Designing a minibinder against a TlpA family protein disulfide reductase

Our target is a TlpA family protein disulfide reductase from Parabacteroides, with this sequence: MNIAEIPAEELFNAITTPYRGKVVFIDFWATWCGPCKAAMKQSEPVKKDFVGKDVVFLYLAGENSPKGTWEQMIPDIKGEHYRMTDAQWTYICNKFGVQGVPSYMVIAKDGTPKHFQVGFMAHPIFHGGGTSFTFLEYLSLL

The binder starts out as: SEVERRIRELMREMKRELREYEEMGFLKIKPTPKSDSPDDFYLVFNPPEDLDDPDFQRMMRVFERYRRELQNLIFELAREDLERSQ

Predicted complex (target, then binder):
Amino acid sequence: MNIAEIPAEELFNAITTPYRGKVVFIDFWATWCGPCKAAMKQSEPVKKDFVGKDVVFLYLAGENSPKGTWEQMIPDIKGEHYRMTDAQWTYICNKFGVQGVPSYMVIAKDGTPKHFQVGFMAHPIFHGGGTSFTFLEYLSLL
Amino acid sequence: SEVERRIRELMREMKRELREYEEMGFLKIKPTPKSDSPDDFYLVFNPPEDLDDPDFQRMMRVFERYRRELQNLIFELAREDLERSQ
């Protein structure tokens, strides 16, 4: 689905409605986020338990993840991928109280958000990006 | 649910263990807006100029341990929803 022209306030419904009848596991991430990448590595063996189950893994990134880097990374991350515009990212994050990455949501089969976990690193738009993102990437090696 | 309760307990433990590092100036612990739980928070990291500072390195290991545990519980949350057949 090409999402670039979808109004920000309509995007969440547009990307979740096709998965009605399934649990949607949503992962808010960024290409520069070390803890996000560590969590994805941790999750790969666990995702095998969900093969054939009514669950979808939905990965949401924004424009501060460079498109080329994002395109290179997503083939290795099984699931549905969307790279949102800044307007779409900001609206959805404000709607759900997402303050940073990684953040997670679990959407029930009827489309209702049931559980929400707010992330551990501030979104760059709110706190300035700079060298702190490179630093957190380094710490994923601990 | 019981998994949700365990997540909130783990978040409280994480906040307690990170407070000493907030006092050292390595991060800020902020309440999550629009959360239905007072135990929800997010972190704003403030790394020192010397990234090899042993207190800072210890903090990051504490953070990573809790991040791993939280990830496990979030997957258990997804399993709960599948079992209910909603």

Every structure here, and every verdict on whether a mutation strengthens, weakens or maintains binding, comes from computation rather than measurement.

We begin with Y42R, on the binder's second strand, which is computed to be unfavorable. The tyrosine rests against the target's Gln99, whereas arginine only grazes Gln99, Gly119 and Ala122. A flexible, charged chain is probably a poor substitute for a flat ring here. The starting design remains the running best.

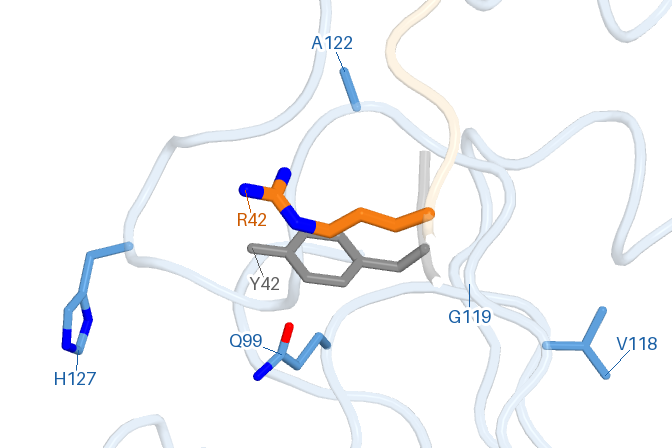
Y42R near target Gln99, Gly119 and Ala122, with the old side chain in gray, the new one in orange and target residues in blue. Here and below, any dashes link polar atoms that lie close in one sampled model; only those that persist from model to model count as bonds in the text.

The next design pairs P33L, in a loop, with L77S, in the second helix, and is computed to be neutral. Leucine keeps proline's contact with target Gln99 and adds a hydrogen bond from its backbone, while position 77 trades target His115 for Phe116. Neither mutation is kept.

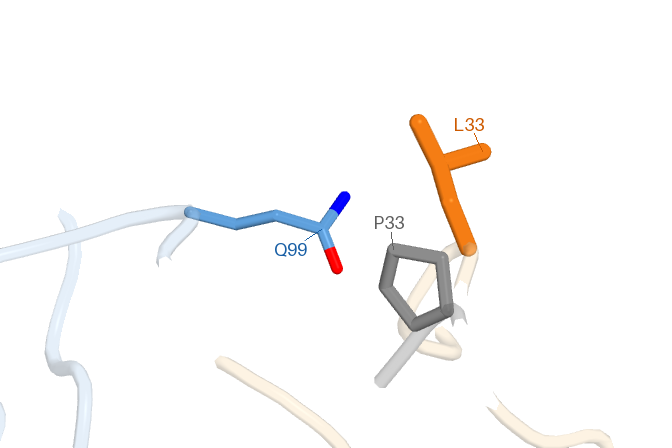
P33L beside target Gln99.

Now take M11Q, in the first helix, with F41I, on the second strand. The prediction is favorable. Methionine lies against target Phe120, but glutamine merely brushes Gln117, and position 41 makes little contact before or after. Elsewhere, the binder's Gln71 moves its hydrogen bond from target Tyr104 to the backbone of Ala39. These contacts don't explain the gain, and we can't credit either mutation alone. Both enter the running best.

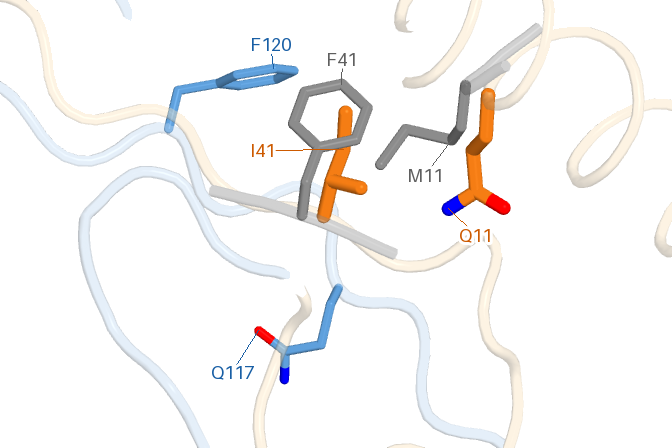
M11Q and F41I with target Gln117 and Phe120.

R68L, in the second helix, leaves predicted binding about where it is. Both side chains lean on target Gln42, which suggests that this contact doesn't need a positive charge. We stay with arginine.

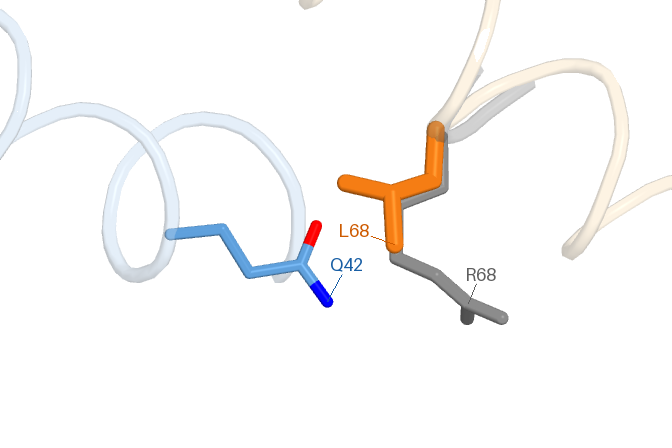
R68L beside target Gln42.

Two adjacent loop mutations, N46L and P47W, are together computed to be unfavorable. Position 46 has no lasting contact either way. Proline at 47 just reaches target Phe135, while tryptophan settles against Phe133, and farther off the binder's Phe75 loses target Lys47. Perhaps the loop's shape depends on the residues replaced, but the contacts give no clear answer. We drop the pair.

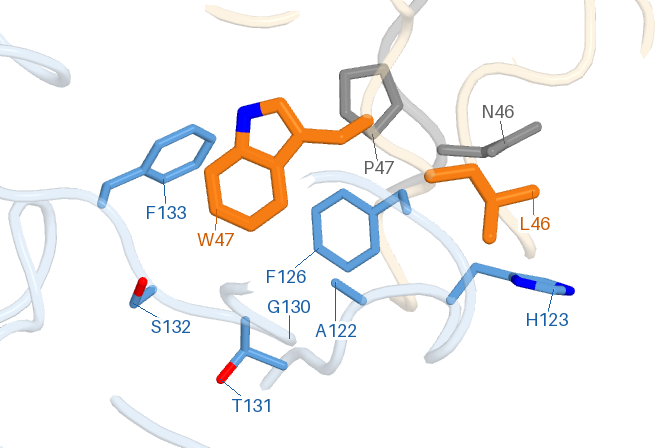
N46L and P47W, with target residues including His123, Phe126 and Phe133.

With R8K, in the first helix, the computed result is essentially unchanged. Arginine only skims target Phe116 and lysine finds no regular partner, so this exchange of positive side chains has little interface to disturb. The running best stands.

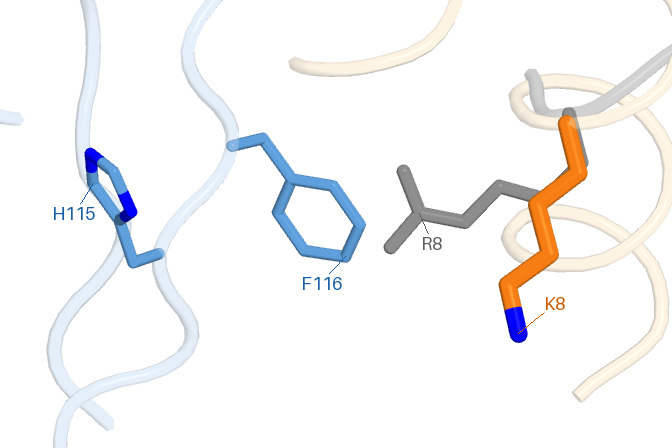
R8K near target His115 and Phe116.

Combining R68V and I74F in the second helix gives an unfavorable prediction. Valine still touches target Gln42. Isoleucine at 74 sits against target Phe25, Tyr104 and Phe116; phenylalanine keeps the first two and reaches His115 and Gln117, while the binder's Gln71 loses its hydrogen bond to target Ala39. Since leucine is tolerated at 68, we might suspect the bulky ring, but valine is also a poorer helix former. Neither goes forward.

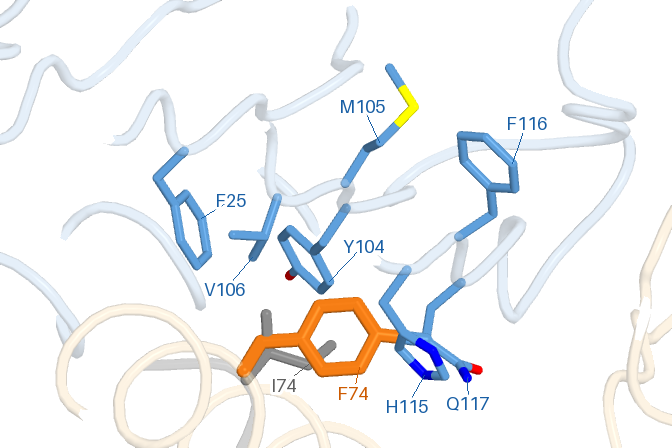
I74F among target Phe25, Tyr104, His115, Phe116 and Gln117.

Next come I7K, in the first helix, and D40H, in a loop, and they are computed to be unfavorable. The binder shifts on the target. Position 7 leaves target Phe116 for Leu142, and position 40, previously on the fringe of target His115 and Gln117, hydrogen bonds to the backbone of Leu141 and Leu142. Meanwhile the binder's Pro33 and Tyr42 let go of target Gln99, and its Lys34 releases target Asn94. The new contacts apparently don't repay those losses, and we discard the design.

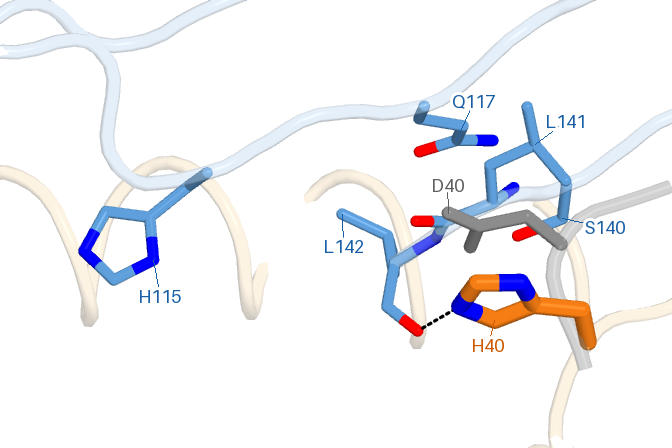
D40H with target His115, Gln117, Leu141 and Leu142.

A78Q, in the second helix, is computed to be strongly unfavorable. Alanine sits in light contact with target Val23, Phe25, Phe50 and Val106. With glutamine, the binder can't be placed reliably, so we have no new contacts to read. The likely trouble is a longer, polar side chain in a tight, hydrophobic space. Alanine stays.

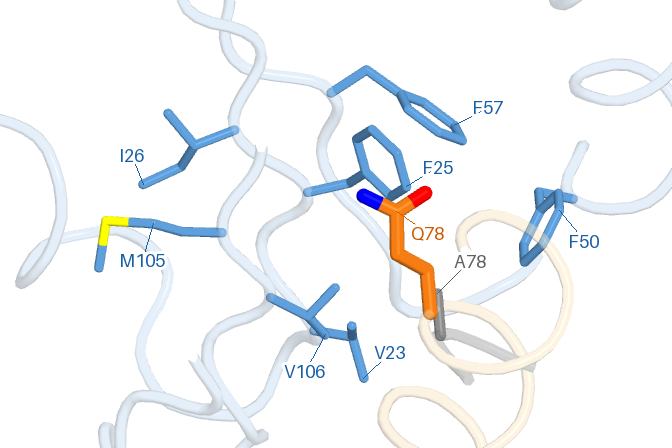
A78Q laid onto the earlier design's pose, among target Val23, Phe25, Phe50 and Val106.

What about L43W, on the second strand, with the loop mutation L51I? The computed effect is unfavorable. The binder's Leu43 lies against target Phe120 and shares a backbone hydrogen bond with Met121. Tryptophan loses that bond and makes only glancing contact, although isoleucine at 51 picks up target Tyr138. Plausibly the large ring keeps the strand from lying close. We keep both leucines.

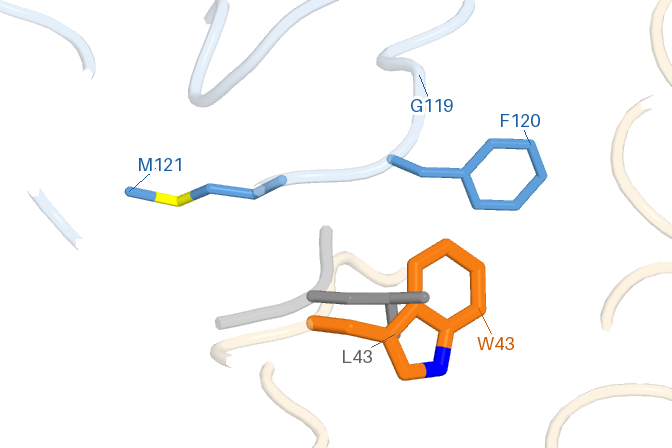
L43W beside target Gly119, Phe120 and Met121.

R79Y, late in the second helix, makes no appreciable difference to modelled binding. Arginine forms a salt bridge with target Asp49 and touches Phe50. Tyrosine gives up the bridge but lies against Phe50 and Lys53, so packing may be compensating for the lost charge pair. The mutation isn't adopted.

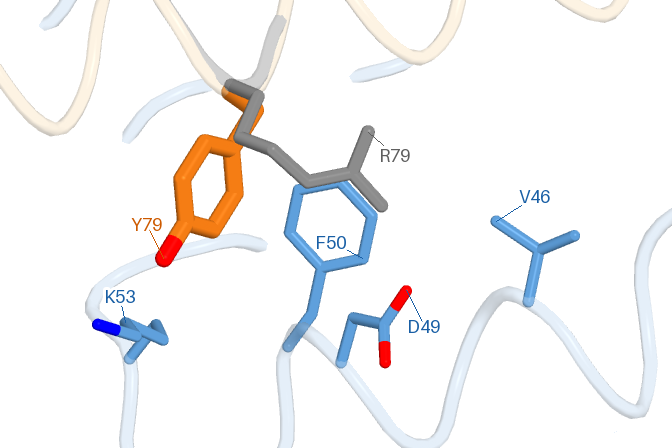
R79Y near target Asp49, Phe50 and Lys53.

F63Y, in the same helix, is computed to be favorable. Phenylalanine contacts target Pro35 and Phe120; tyrosine retains Pro35, and the binder's Gln71 gains packing and a hydrogen bond with target Gln42. The added hydroxyl has no evident partner, so the benefit may come indirectly, from how the helix sits. This becomes the running best.

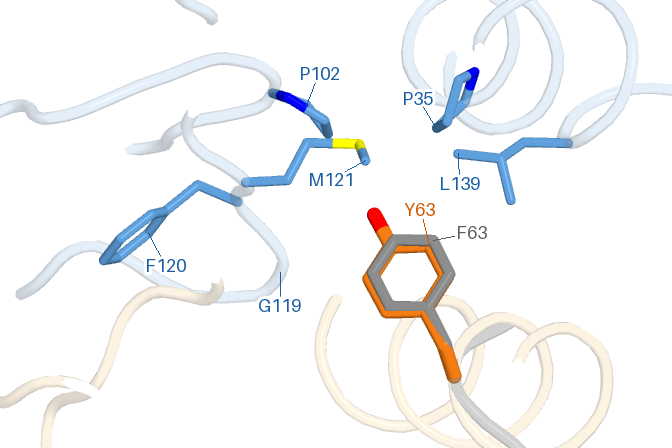
F63Y with target Pro35, Pro102, Phe120 and Met121.

For L43P, on the second strand, together with R61L, in the second helix, the prediction is severely unfavorable. The binder takes a different pose. In the running best, its Leu43 makes a backbone hydrogen bond with target Ala122, but proline holds no stable contact, and neither residue at 61 does. Proline lacks an amide hydrogen and fits strands poorly, making it the likelier cause, though it isn't tested alone. We reject both.

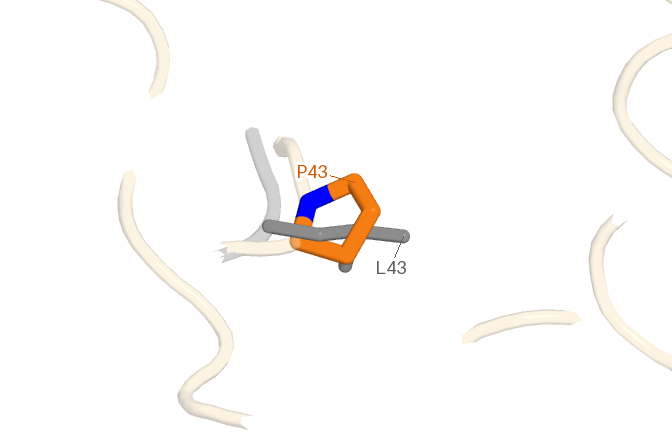
L43P, with the old binder laid onto the new pose.

The loop mutation D40N and the second-helix mutation Q71L are jointly computed to be favorable. Position 40 remains marginal, near target Gln117. Leucine at 71 gives up glutamine's hydrogen bonds to target Ala39 and Gln42, yet still packs against both and adds Tyr104. The binder's Tyr42 and Val44 also gain contact with target Met121. A hydrophobic side chain may suit this spot because it is cheaper to remove from water than an amide, but D40N could contribute too. Both join the running best.

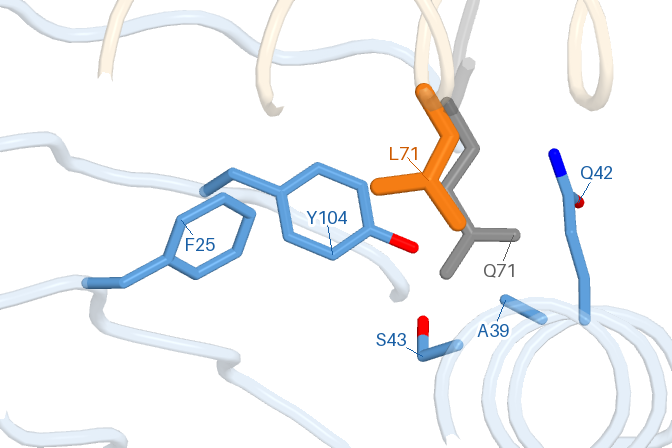
Q71L among target Phe25, Ala39, Gln42 and Tyr104.

R67I with L70W, both in the second helix, is computed to be unfavorable by a wide margin. Arginine at 67 runs along target Pro35, Ala38 and Ala39 and hydrogen bonds to Gln42; isoleucine exchanges all that for Phe120. Position 70, previously without a consistent contact, now puts tryptophan against target Gln117 and Phe120, while the binder's Val44 and Ile74 lose target Met121 and Tyr104, respectively. The missing arginine, crowding by tryptophan, or both could be responsible. Neither mutation is retained.

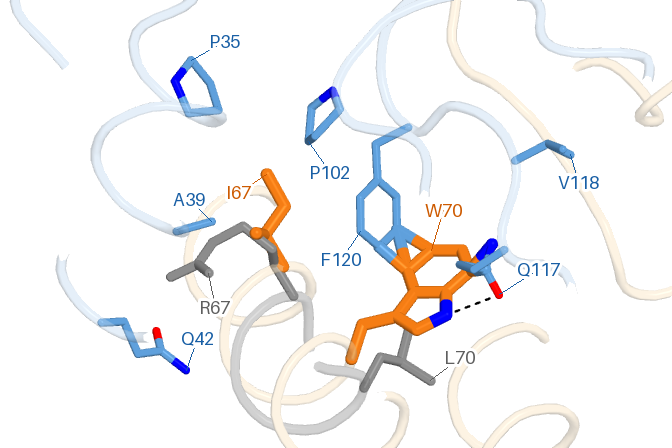
R67I and L70W with target Pro35, Ala39, Gln42, Gln117 and Phe120.

P33E, in a loop, with I41K, on the second strand, draws an unfavorable prediction. Glutamate replaces proline's packing against target Gln99 with a hydrogen bond from its backbone, and lysine only brushes target Gln117, where isoleucine has no persistent contact. The binder's Val44 loses target Met121, and its Leu51 loses target Tyr138. That lost packing may explain the result, and we leave the pair behind.

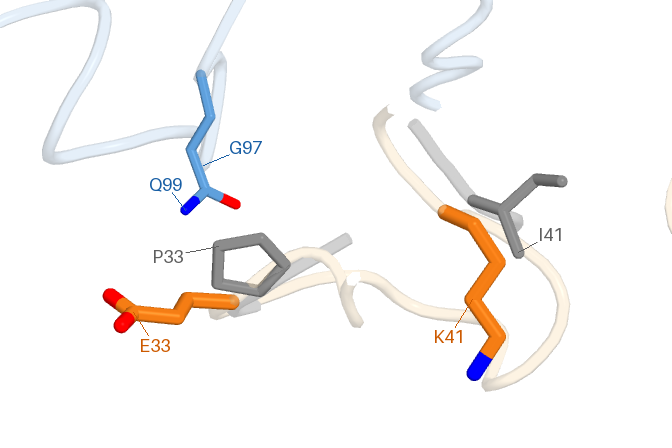
P33E and I41K with target Gly97 and Gln99.

The best design overall therefore carries M11Q, D40N, F41I, F63Y and Q71L. It is computed to be far more favorable than the start, with a confidently modelled interface, and its sequence is: SEVERRIRELQREMKRELREYEEMGFLKIKPTPKSDSPDNIYLVFNPPEDLDDPDFQRMMRVYERYRRELLNLIFELAREDLERSQ

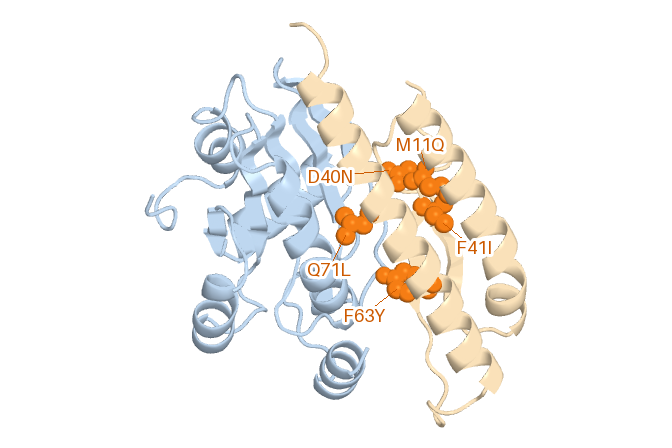
The final complex, with the target in pale blue, the binder in pale orange and the mutated side chains as orange spheres.

So what does this target want? The predictions favor a long helix with a largely hydrophobic face. The binder's Leu71, Ile74, Phe75 and Leu82 cover a surface that includes target Val23, Phe25, Phe50, Phe57 and Tyr104, with a small alanine at 78. Earlier in that helix, they favor tyrosine at 63 against target Pro35, and probably arginine at 67 reaching target Gln42. Binder positions 68 and 79 are more forgiving, accepting leucine and tyrosine, respectively.

Alongside the helix, the predictions favor a strand lying close to target Phe120 and Met121, with an aromatic ring at 42 and a leucine at 43 whose backbone can pair with the target's. The binder's Pro33 adds packing against target Gln99, and its Pro47 and Leu51 meet target Phe135 and Tyr138.

The clearest things to avoid are a long polar residue at 78 and arginine at 42. Paired mutations also caution against proline or tryptophan at 43, tryptophan at 47, and large rings at 70 or 74. Several of those designs gain new contacts and are still predicted to bind less well, so an added contact has to be weighed against what the rest of the interface loses.